# Substitutions in a minibinder against Cas2

The target was the CRISPR-associated endoribonuclease Cas2 from Streptomyces.

Target sequence: MDLLLTYDVDTTTPEGRRRLRRVAKLCEGHGIRVQKSVFEIVSDDKNLLMLLGKLDSIVNADCDSIRIYRLPHEGFESVQTLGIAEAQRHRDDLVL

Starting binder sequence: NWVIDVKGLPRFFRRNSHLGEREHKRVVVRYLIDESGMSPSEAESLAELLVPYQRAKEAAEANQ

In silico complex, binder last:
């Protein structure tokens, strides 16, 4: 299954900046960065559970935000349609 | 399509850890349907893996 992971980690403290590095490094081990804080991940249920457990051990529940979205069958292109349809019109105008 | 709040799901799980495993699974399935937008079959499949796994982790941590 294709997942989109987005995060917003509190970097106002050294501890927060360290958590950001840990989250990014973890996500790089699971998938491909498509934006500064956005990853596309190809996973199954077992790997999802492991990823959730590792993220839970890193995040500060009071100040960090991480979401994982299940993409439709078309994968990354469907996320562009659903989540950033207006941005997709800009990208269609620019060759990438 | 569904969405998991990586902060919200573990909080909900731990809030309900006092329940027996069967009931804990039932409330997690409902959470995944209601809060994450999973279909009943997707929610059941994930909860069947998640609940025993996470309960075992929490039990091991409590014995420290």
């Amino acid at each position: 299954m294709d997942l989109l992971l987005t995060y917003d980690v509190d970097t106002t403290t050294p501890e927060g900046r360290r958590r950001l590095r840990r989250v990014a490094k973890l996500c790089e081990g699971h998938g491909i960065r498509v934006q500064k804080s956005v990853f596309e991940i190809v996973s199954d249920d077992k790997n999802l559970l492991m990823l959730l457990g590792k993220l839970d051990s890193i995040v500060n529940a009071d100040c960090d935000s991480i979401r994982i979205y299940r993409l439709p069958h078309e994968g990354f292109e469907s996320v562009q349609t659903l989540g950033i349809a207006e941005a997709q019109r800009h990208r269609d105008d620019l060759v990438l | 399509n569904w969405v998991i709040d990586v902060k919200g799901l573990p909080r909900f799980f731990r809030r309900n850890s006092h329940l027996g495993e069967r009931e804990h699974k039932r409330v997690v399935v409902r959470y995944l349907i209601d809060e994450s937008g999973m279909s009943p079959s997707e929610a059941e499949s994930l909860a069947e893996l998640l609940v025993p796994y996470q309960r075992a982790k929490e039990a091991a941590e409590a014995n420290q």

All structures and outcomes described here were computed from a structural model, so they are plausible predictions that no measurement has verified.

## Candidate 1: R14Y

With R14Y, computed binding went down. R14, in the binder's first helix, had formed a salt bridge with target D56, whereas the tyrosine found no lasting partner. A neutral ring cannot pair with a carboxylate as arginine does, which probably explained the loss. The starting design remained the parent sequence, the best so far and the basis for the next candidate.

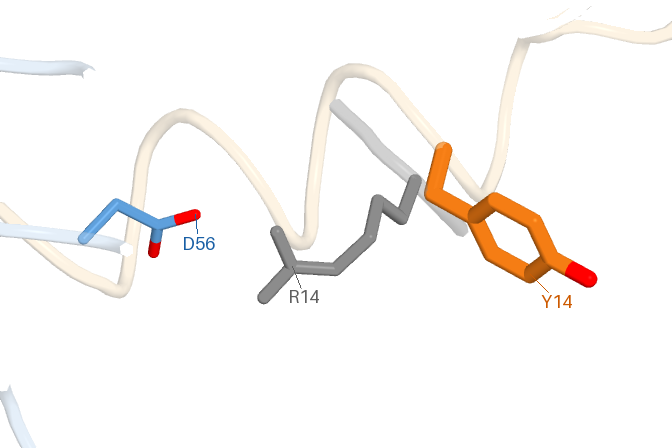
Binder substitution R14Y beside target D56, with the old side chain in gray, the new one in orange and the target residue in blue. These views use one predicted model apiece and draw its polar contacts as dashes; only those that persist from model to model count as bonds in the text.

## Candidate 2: I4F+L9F+L49S

I4F+L9F+L49S sent computed binding sharply down. In the parent sequence, I4 on the binder's first strand lay against target L52 and shared a backbone hydrogen bond with target I68. Binder L9 grazed target L52, and binder L49 in the third helix rested on target D45 and L49. The variant could not be placed reliably on Cas2, so crowding by the rings and lost packing at the serine both remained conjecture.

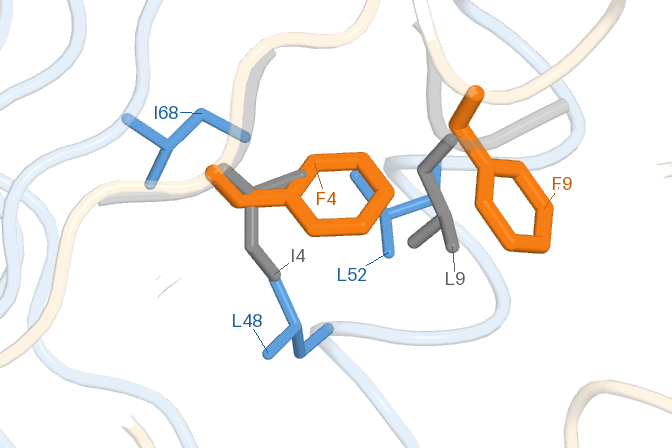
Binder substitutions I4F and L9F with target L48, L52 and I68.

## Candidate 3: Q54M

With Q54M, computed binding went up. The glutamine, in the binder's third helix, had made no persistent contact with Cas2, and the methionine only brushed target D56. So marginal a contact did not explain the gain. Q54M was carried into the parent sequence.

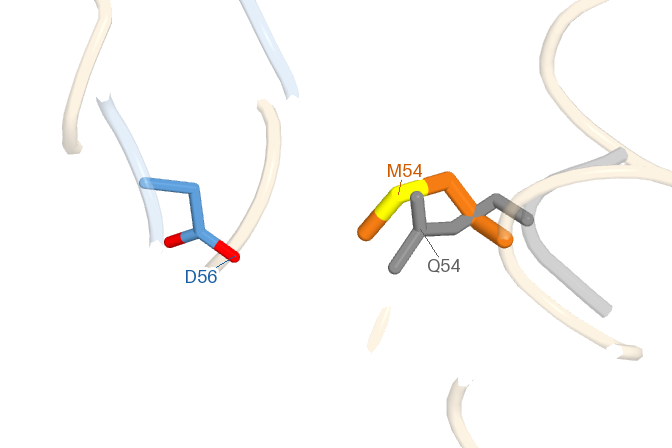
Binder substitution Q54M near target D56.

## Candidate 4: I4T+L9F+E42D

For I4T+L9F+E42D, computed binding went far down, and no dependable complex emerged. Threonine put a smaller, more polar group where binder I4 had met target L52, while phenylalanine enlarged binder L9 beside that same leucine. Aspartate shortened binder E42, the third-helix residue that had formed a salt bridge with target R70. Any of these could have contributed.

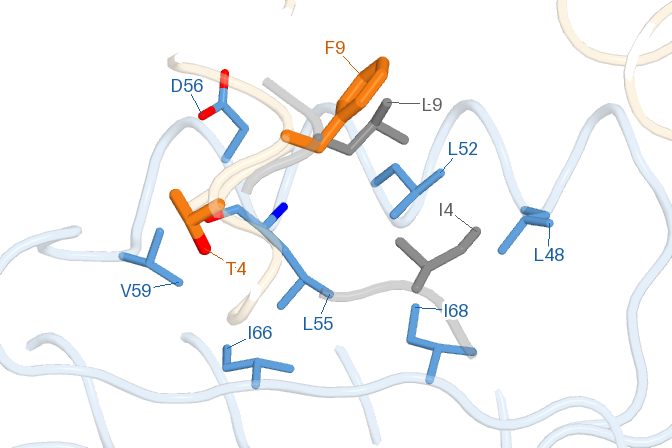
Binder substitutions I4T and L9F, overlaid on the parent sequence's pose, with target residues including L52, L55 and I68.

## Candidate 5: K7F

K7F brought computed binding down. Binder K7, in the first helix, had leaned on target A61 and hydrogen-bonded to its backbone. Phenylalanine spread across target V59, N60, A61, D64 and I66, but its side chain could donate no such bond. The wider contact did not pay off, suggesting that this loop of Cas2, with its acidic residues, suited a positive, polar partner better.

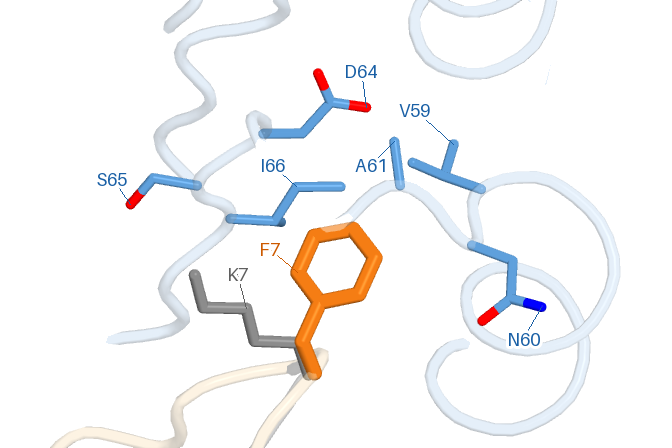
Binder substitution K7F among target V59, N60, A61, D64, S65 and I66.

## Candidate 6: V6F

After V6F, computed binding went down steeply. From the binder's first strand, valine had nestled against target L55, I66 and I68. Phenylalanine kept the backbone hydrogen bond to target I66 but left I68 and reached L52, D56 and V59.

Elsewhere, binder V3 lost target R67 and binder P10 lost target D56, although binder Y53 gained target G53. The ring was probably too large for this site and displaced the surrounding interface.

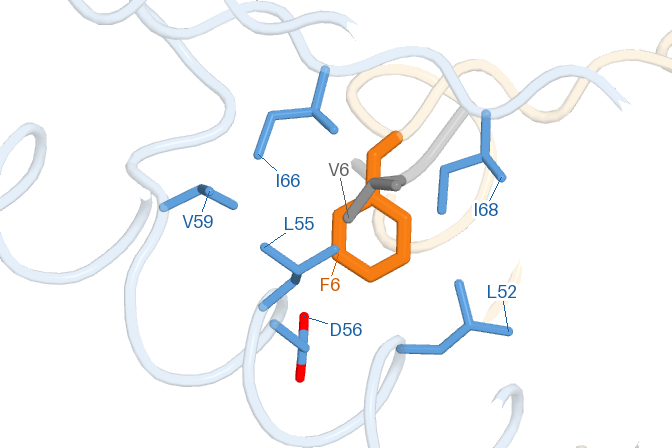
Binder substitution V6F with target L52, L55, D56, V59, I66 and I68.

## Candidate 7: L46F

L46F moved computed binding up. In the parent sequence, this leucine of the binder's third helix only skimmed target L48, whereas phenylalanine settled against both L48 and L49. Target L52 also exchanged binder I4 for V6 as its partner. The larger nonpolar side chain seemed to fill space over the target's helix that leucine had left open. F46 joined M54 in the parent sequence.

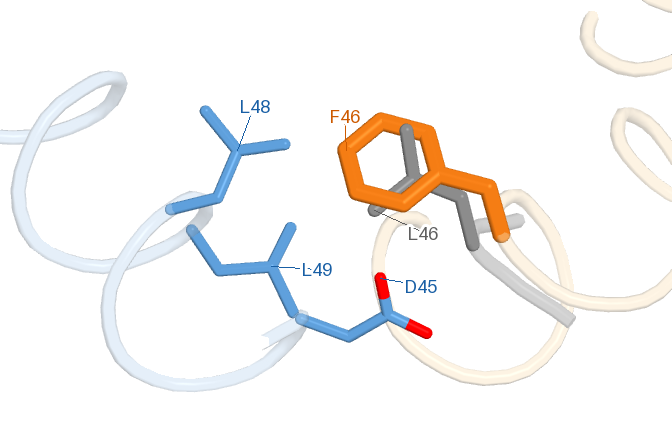
Binder substitution L46F beside target D45, L48 and L49.

## Candidate 8: K7M+F46L+L50I

With K7M+F46L+L50I, computed binding went down. Binder M7 added target V59 and D64 to the lysine's contact with A61, but gave up the positive charge. Binder L46 kept target L48 and lost L49, while binder I50 touched target L49 as leucine had. The result agreed with the earlier preferences for lysine at binder position 7 and phenylalanine at 46, although the separate effects could not be resolved.

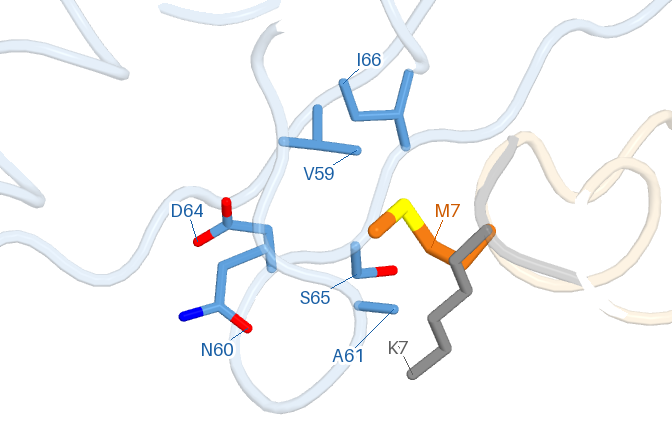
Binder substitution K7M with target residues including V59, A61 and D64.

## Candidate 9: V3I+D5E+F46Y

V3I+D5E+F46Y drove computed binding a long way down. On the binder's first strand, V3 had rested against target R67 and Y69, and D5 had lightly touched target I66. Binder F46 had covered target L48 and L49. Each substitution was conservative, yet together they left the binder's placement uncertain. A tyrosine hydroxyl among leucines may have been costly, but the strand substitutions could equally have mattered.

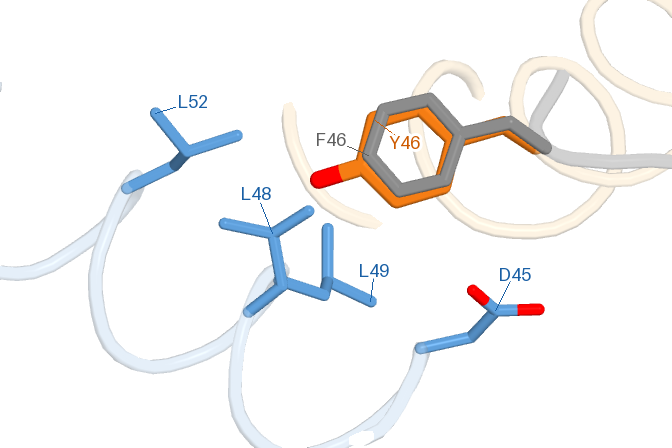
Binder substitution F46Y with target D45, L48, L49 and L52.

## Candidate 10: F13Y

F13Y took computed binding down. Neither ring at this position in the binder's first helix made sustained contact with Cas2. A close approach between binder E58 and target D56 disappeared, which should if anything have eased repulsion, so the contacts did not account for the result.

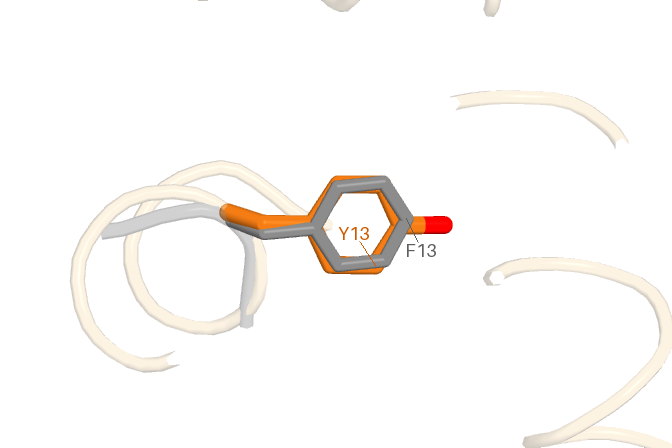
Binder substitution F13Y, with no target residue near enough to be drawn.

## Candidate 11: N1V+V6S+K57T

For N1V+V6S+K57T, computed binding went down heavily, and the model gave no trustworthy bound arrangement. Binder N1 had only grazed target R70, L71 and P72, but V6 had sat among target L52, L55, I66 and I68. Binder K57, in the third helix, had lain over target G53 and hydrogen-bonded to S57. Serine seemed a poor match for that hydrophobic cluster, and threonine lacked lysine's reach, though neither was tested alone.

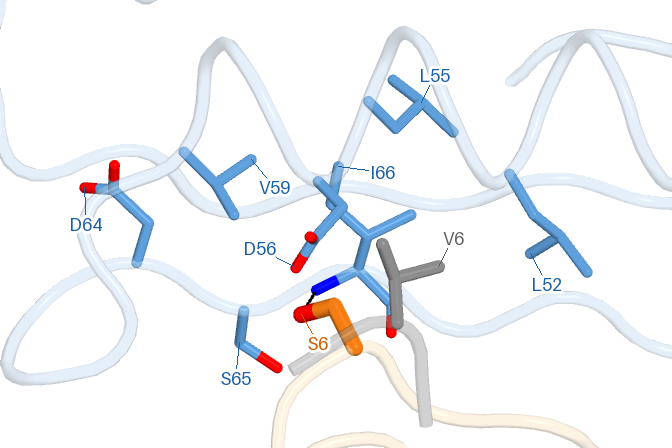
Binder substitution V6S with target residues including L52, L55 and I66.

## Candidate 12: W2Y

W2Y left computed binding essentially unchanged. The tryptophan on the binder's first strand had touched target L3, L48, I68 and R70. Tyrosine kept only the packing and backbone hydrogen bond with R70, and binder F46 lost target L49. The backbone pairing may have mattered more here than the breadth of the ring. The parent sequence retained W2.

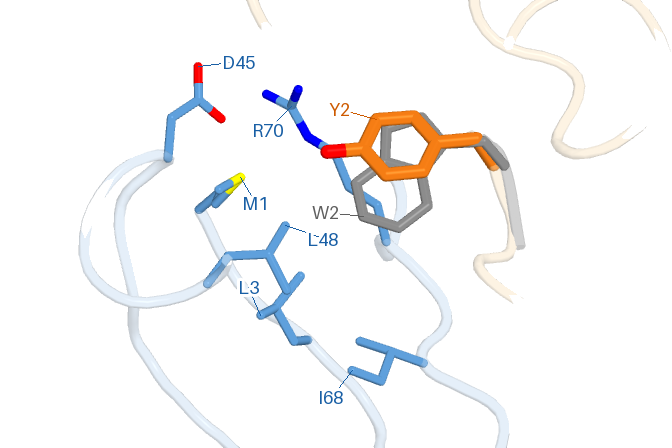
Binder substitution W2Y with target residues including L3, L48, I68 and R70.

## Candidate 13: V29K+M38F+F46Q

With V29K+M38F+F46Q, computed binding went sharply down. Binder positions 29, in the second helix, and 38, in a loop, had no regular contact with Cas2 before or after. Binder Q46 merely brushed target D45 and L48, where phenylalanine had covered L48 and L49. Target L52 also switched from binder V6 to I4. Loss of the nonpolar ring was a plausible cause, but the other substitutions might have disturbed the binder's own fold.

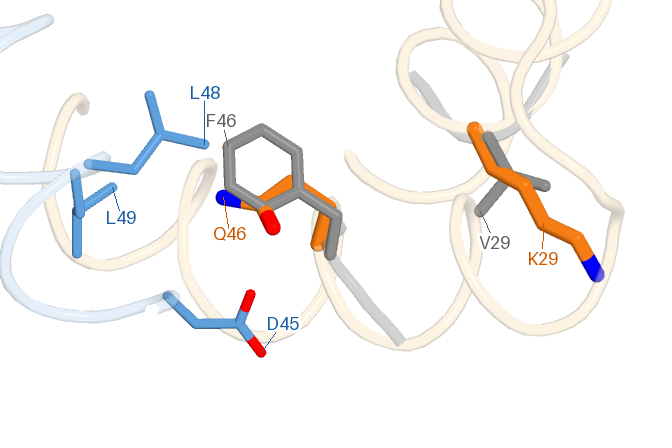
Binder substitutions F46Q and V29K, shown with target D45, L48 and L49.

## Candidate 14: P10F+F13Y+M38F

Under P10F+F13Y+M38F, computed binding went up. In the binder's first helix, P10 had touched only target D56, while F10 reached L52 as well. Binder I4 and F46 also gained target L52 as V6 released it, and the contacts of binder F46 with target L49 and binder V3 with target R67 were lost.

Binder Y13 and F38 made no stable contact with Cas2, and F13Y alone had been unfavorable. Better enclosure of target L52 was therefore an attractive explanation, but no candidate isolated P10F. All three substitutions entered the parent sequence.

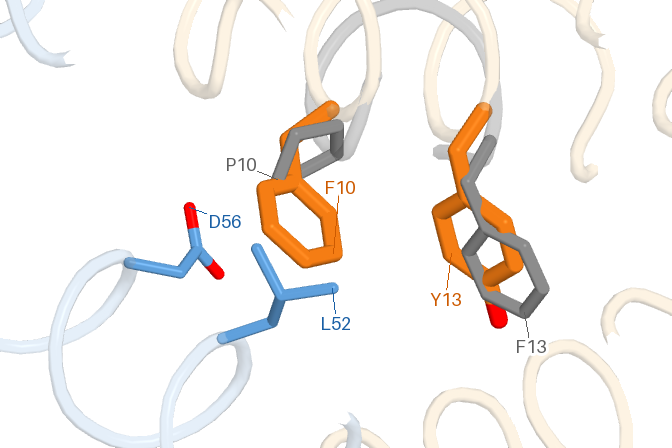
Binder substitutions P10F and F13Y with target L52 and D56.

## Candidate 15: L50K

L50K pushed computed binding far down. Both side chains lay against target L49 from the binder's third helix, but lysine brought a charge to that nonpolar surface, probably at a cost in desolvation. Elsewhere, binder V6 traded target L55 for L52, binder F46 lost target D45, and binder E58 no longer approached target D56. Keeping the contact with target L49 was evidently not enough once its chemistry changed.

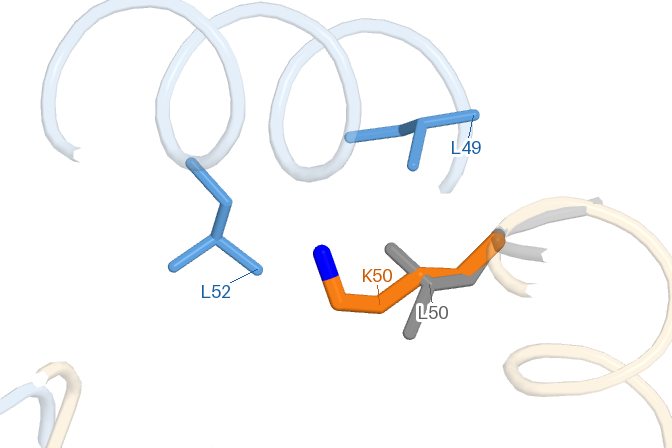
Binder substitution L50K beside target L49 and L52.

## Candidate 16: W2L+V6M+F10N

For W2L+V6M+F10N, computed binding went down greatly, with no reliable placement on Cas2. Binder W2 had spanned target L3, L48, I68 and R70, V6 had fitted against target L55, I66 and I68, and F10 had covered target L52 and D56. Removing both rings while lengthening the valine probably disrupted this hydrophobic packing, though the blame could not be divided.

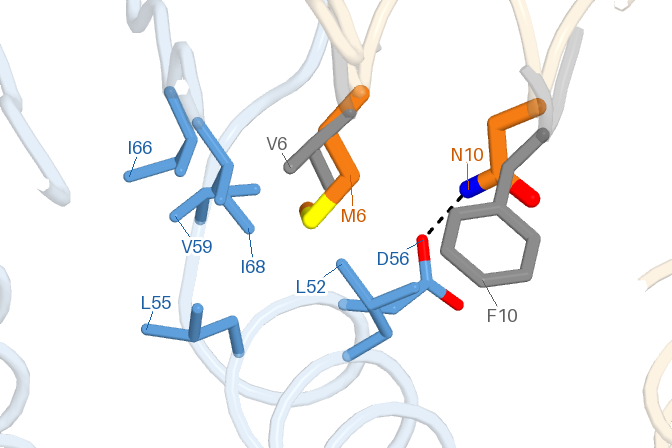
Binder substitutions V6M and F10N with target residues including L52, L55, D56 and I66.

## Candidate 17: N1L+V3A+L9K

N1L+V3A+L9K sent computed binding steeply down, and the bound geometry was too uncertain to interpret. Binder N1 had skimmed target R70 and L71, V3 had rested on target Y69, and L9 had just reached target L52. Alanine may have weakened the strand's packing, and lysine may have put a charge beside a hydrophobic patch, but both ideas remained inferences.

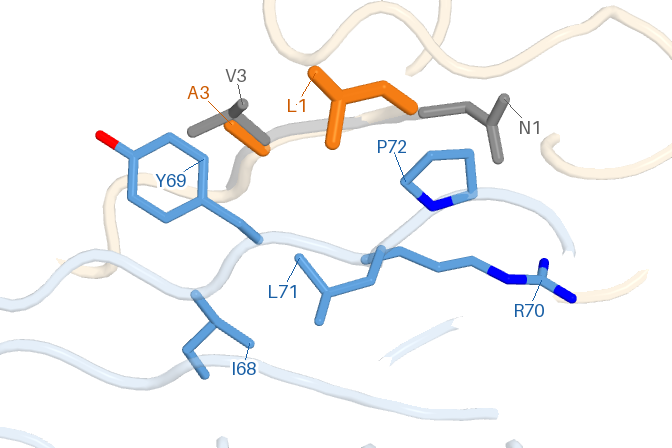
Binder substitutions V3A and N1L with target I68, Y69, R70, L71 and P72.

## The resulting design

The best design was candidate 14, which carried P10F+F13Y+M38F+L46F+Q54M relative to the start. Its computed binding had gone up by a large margin overall, and its interface was predicted with confidence.

Final binder sequence: NWVIDVKGLFRFYRRNSHLGEREHKRVVVRYLIDESGFSPSEAESFAELLVPYMRAKEAAEANQ

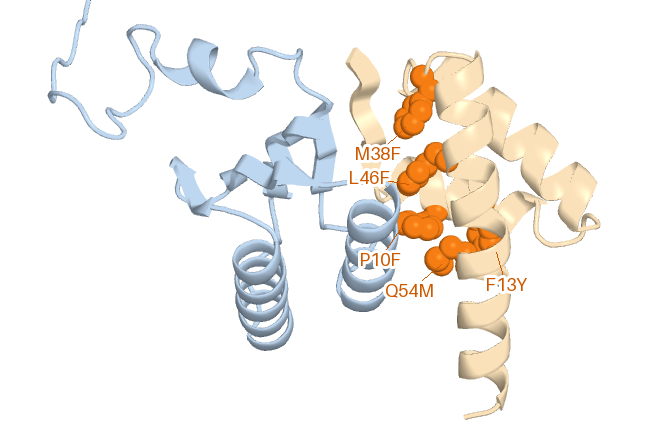
The whole final complex, with Cas2 in pale blue, the binder in pale orange and the side chains that differ from the start as orange spheres.

## What Cas2 wanted from a binder

The predictions favored a binder strand paired with the target's strand, through backbone hydrogen bonds from binder positions 2, 4 and 6 to target R70, I68 and I66, respectively. Binder position 2 accepted tryptophan or tyrosine, while position 6 did best with compact, nonpolar valine. Binder V3 and I4 were retained, though their replacements were tried only in combinations.

Over the target's helical leucines, L48, L49 and L52, the predictions favored hydrophobic binder side chains: phenylalanine at 46, leucine at 50 and, less certainly, phenylalanine at 10. Methionine at binder position 54 helped for reasons the contacts left unclear.

Around that core, the favored design offered polar partners. Binder R14 paired with target D56, and K7 hydrogen-bonded to the backbone of target A61, with single substitutions supporting both choices. Binder R11 with target D62, E42 with target R70 and K57 with target S57 completed the rim but were not tested individually.

The predictions argued against a bulky ring at binder position 6, a lysine facing target L49, and aromatic replacements for binder K7 or R14. More tentatively, they disfavored polar side chains at binder positions 4, 6, 10 and 46, where nonpolar residues of the appropriate size fared best.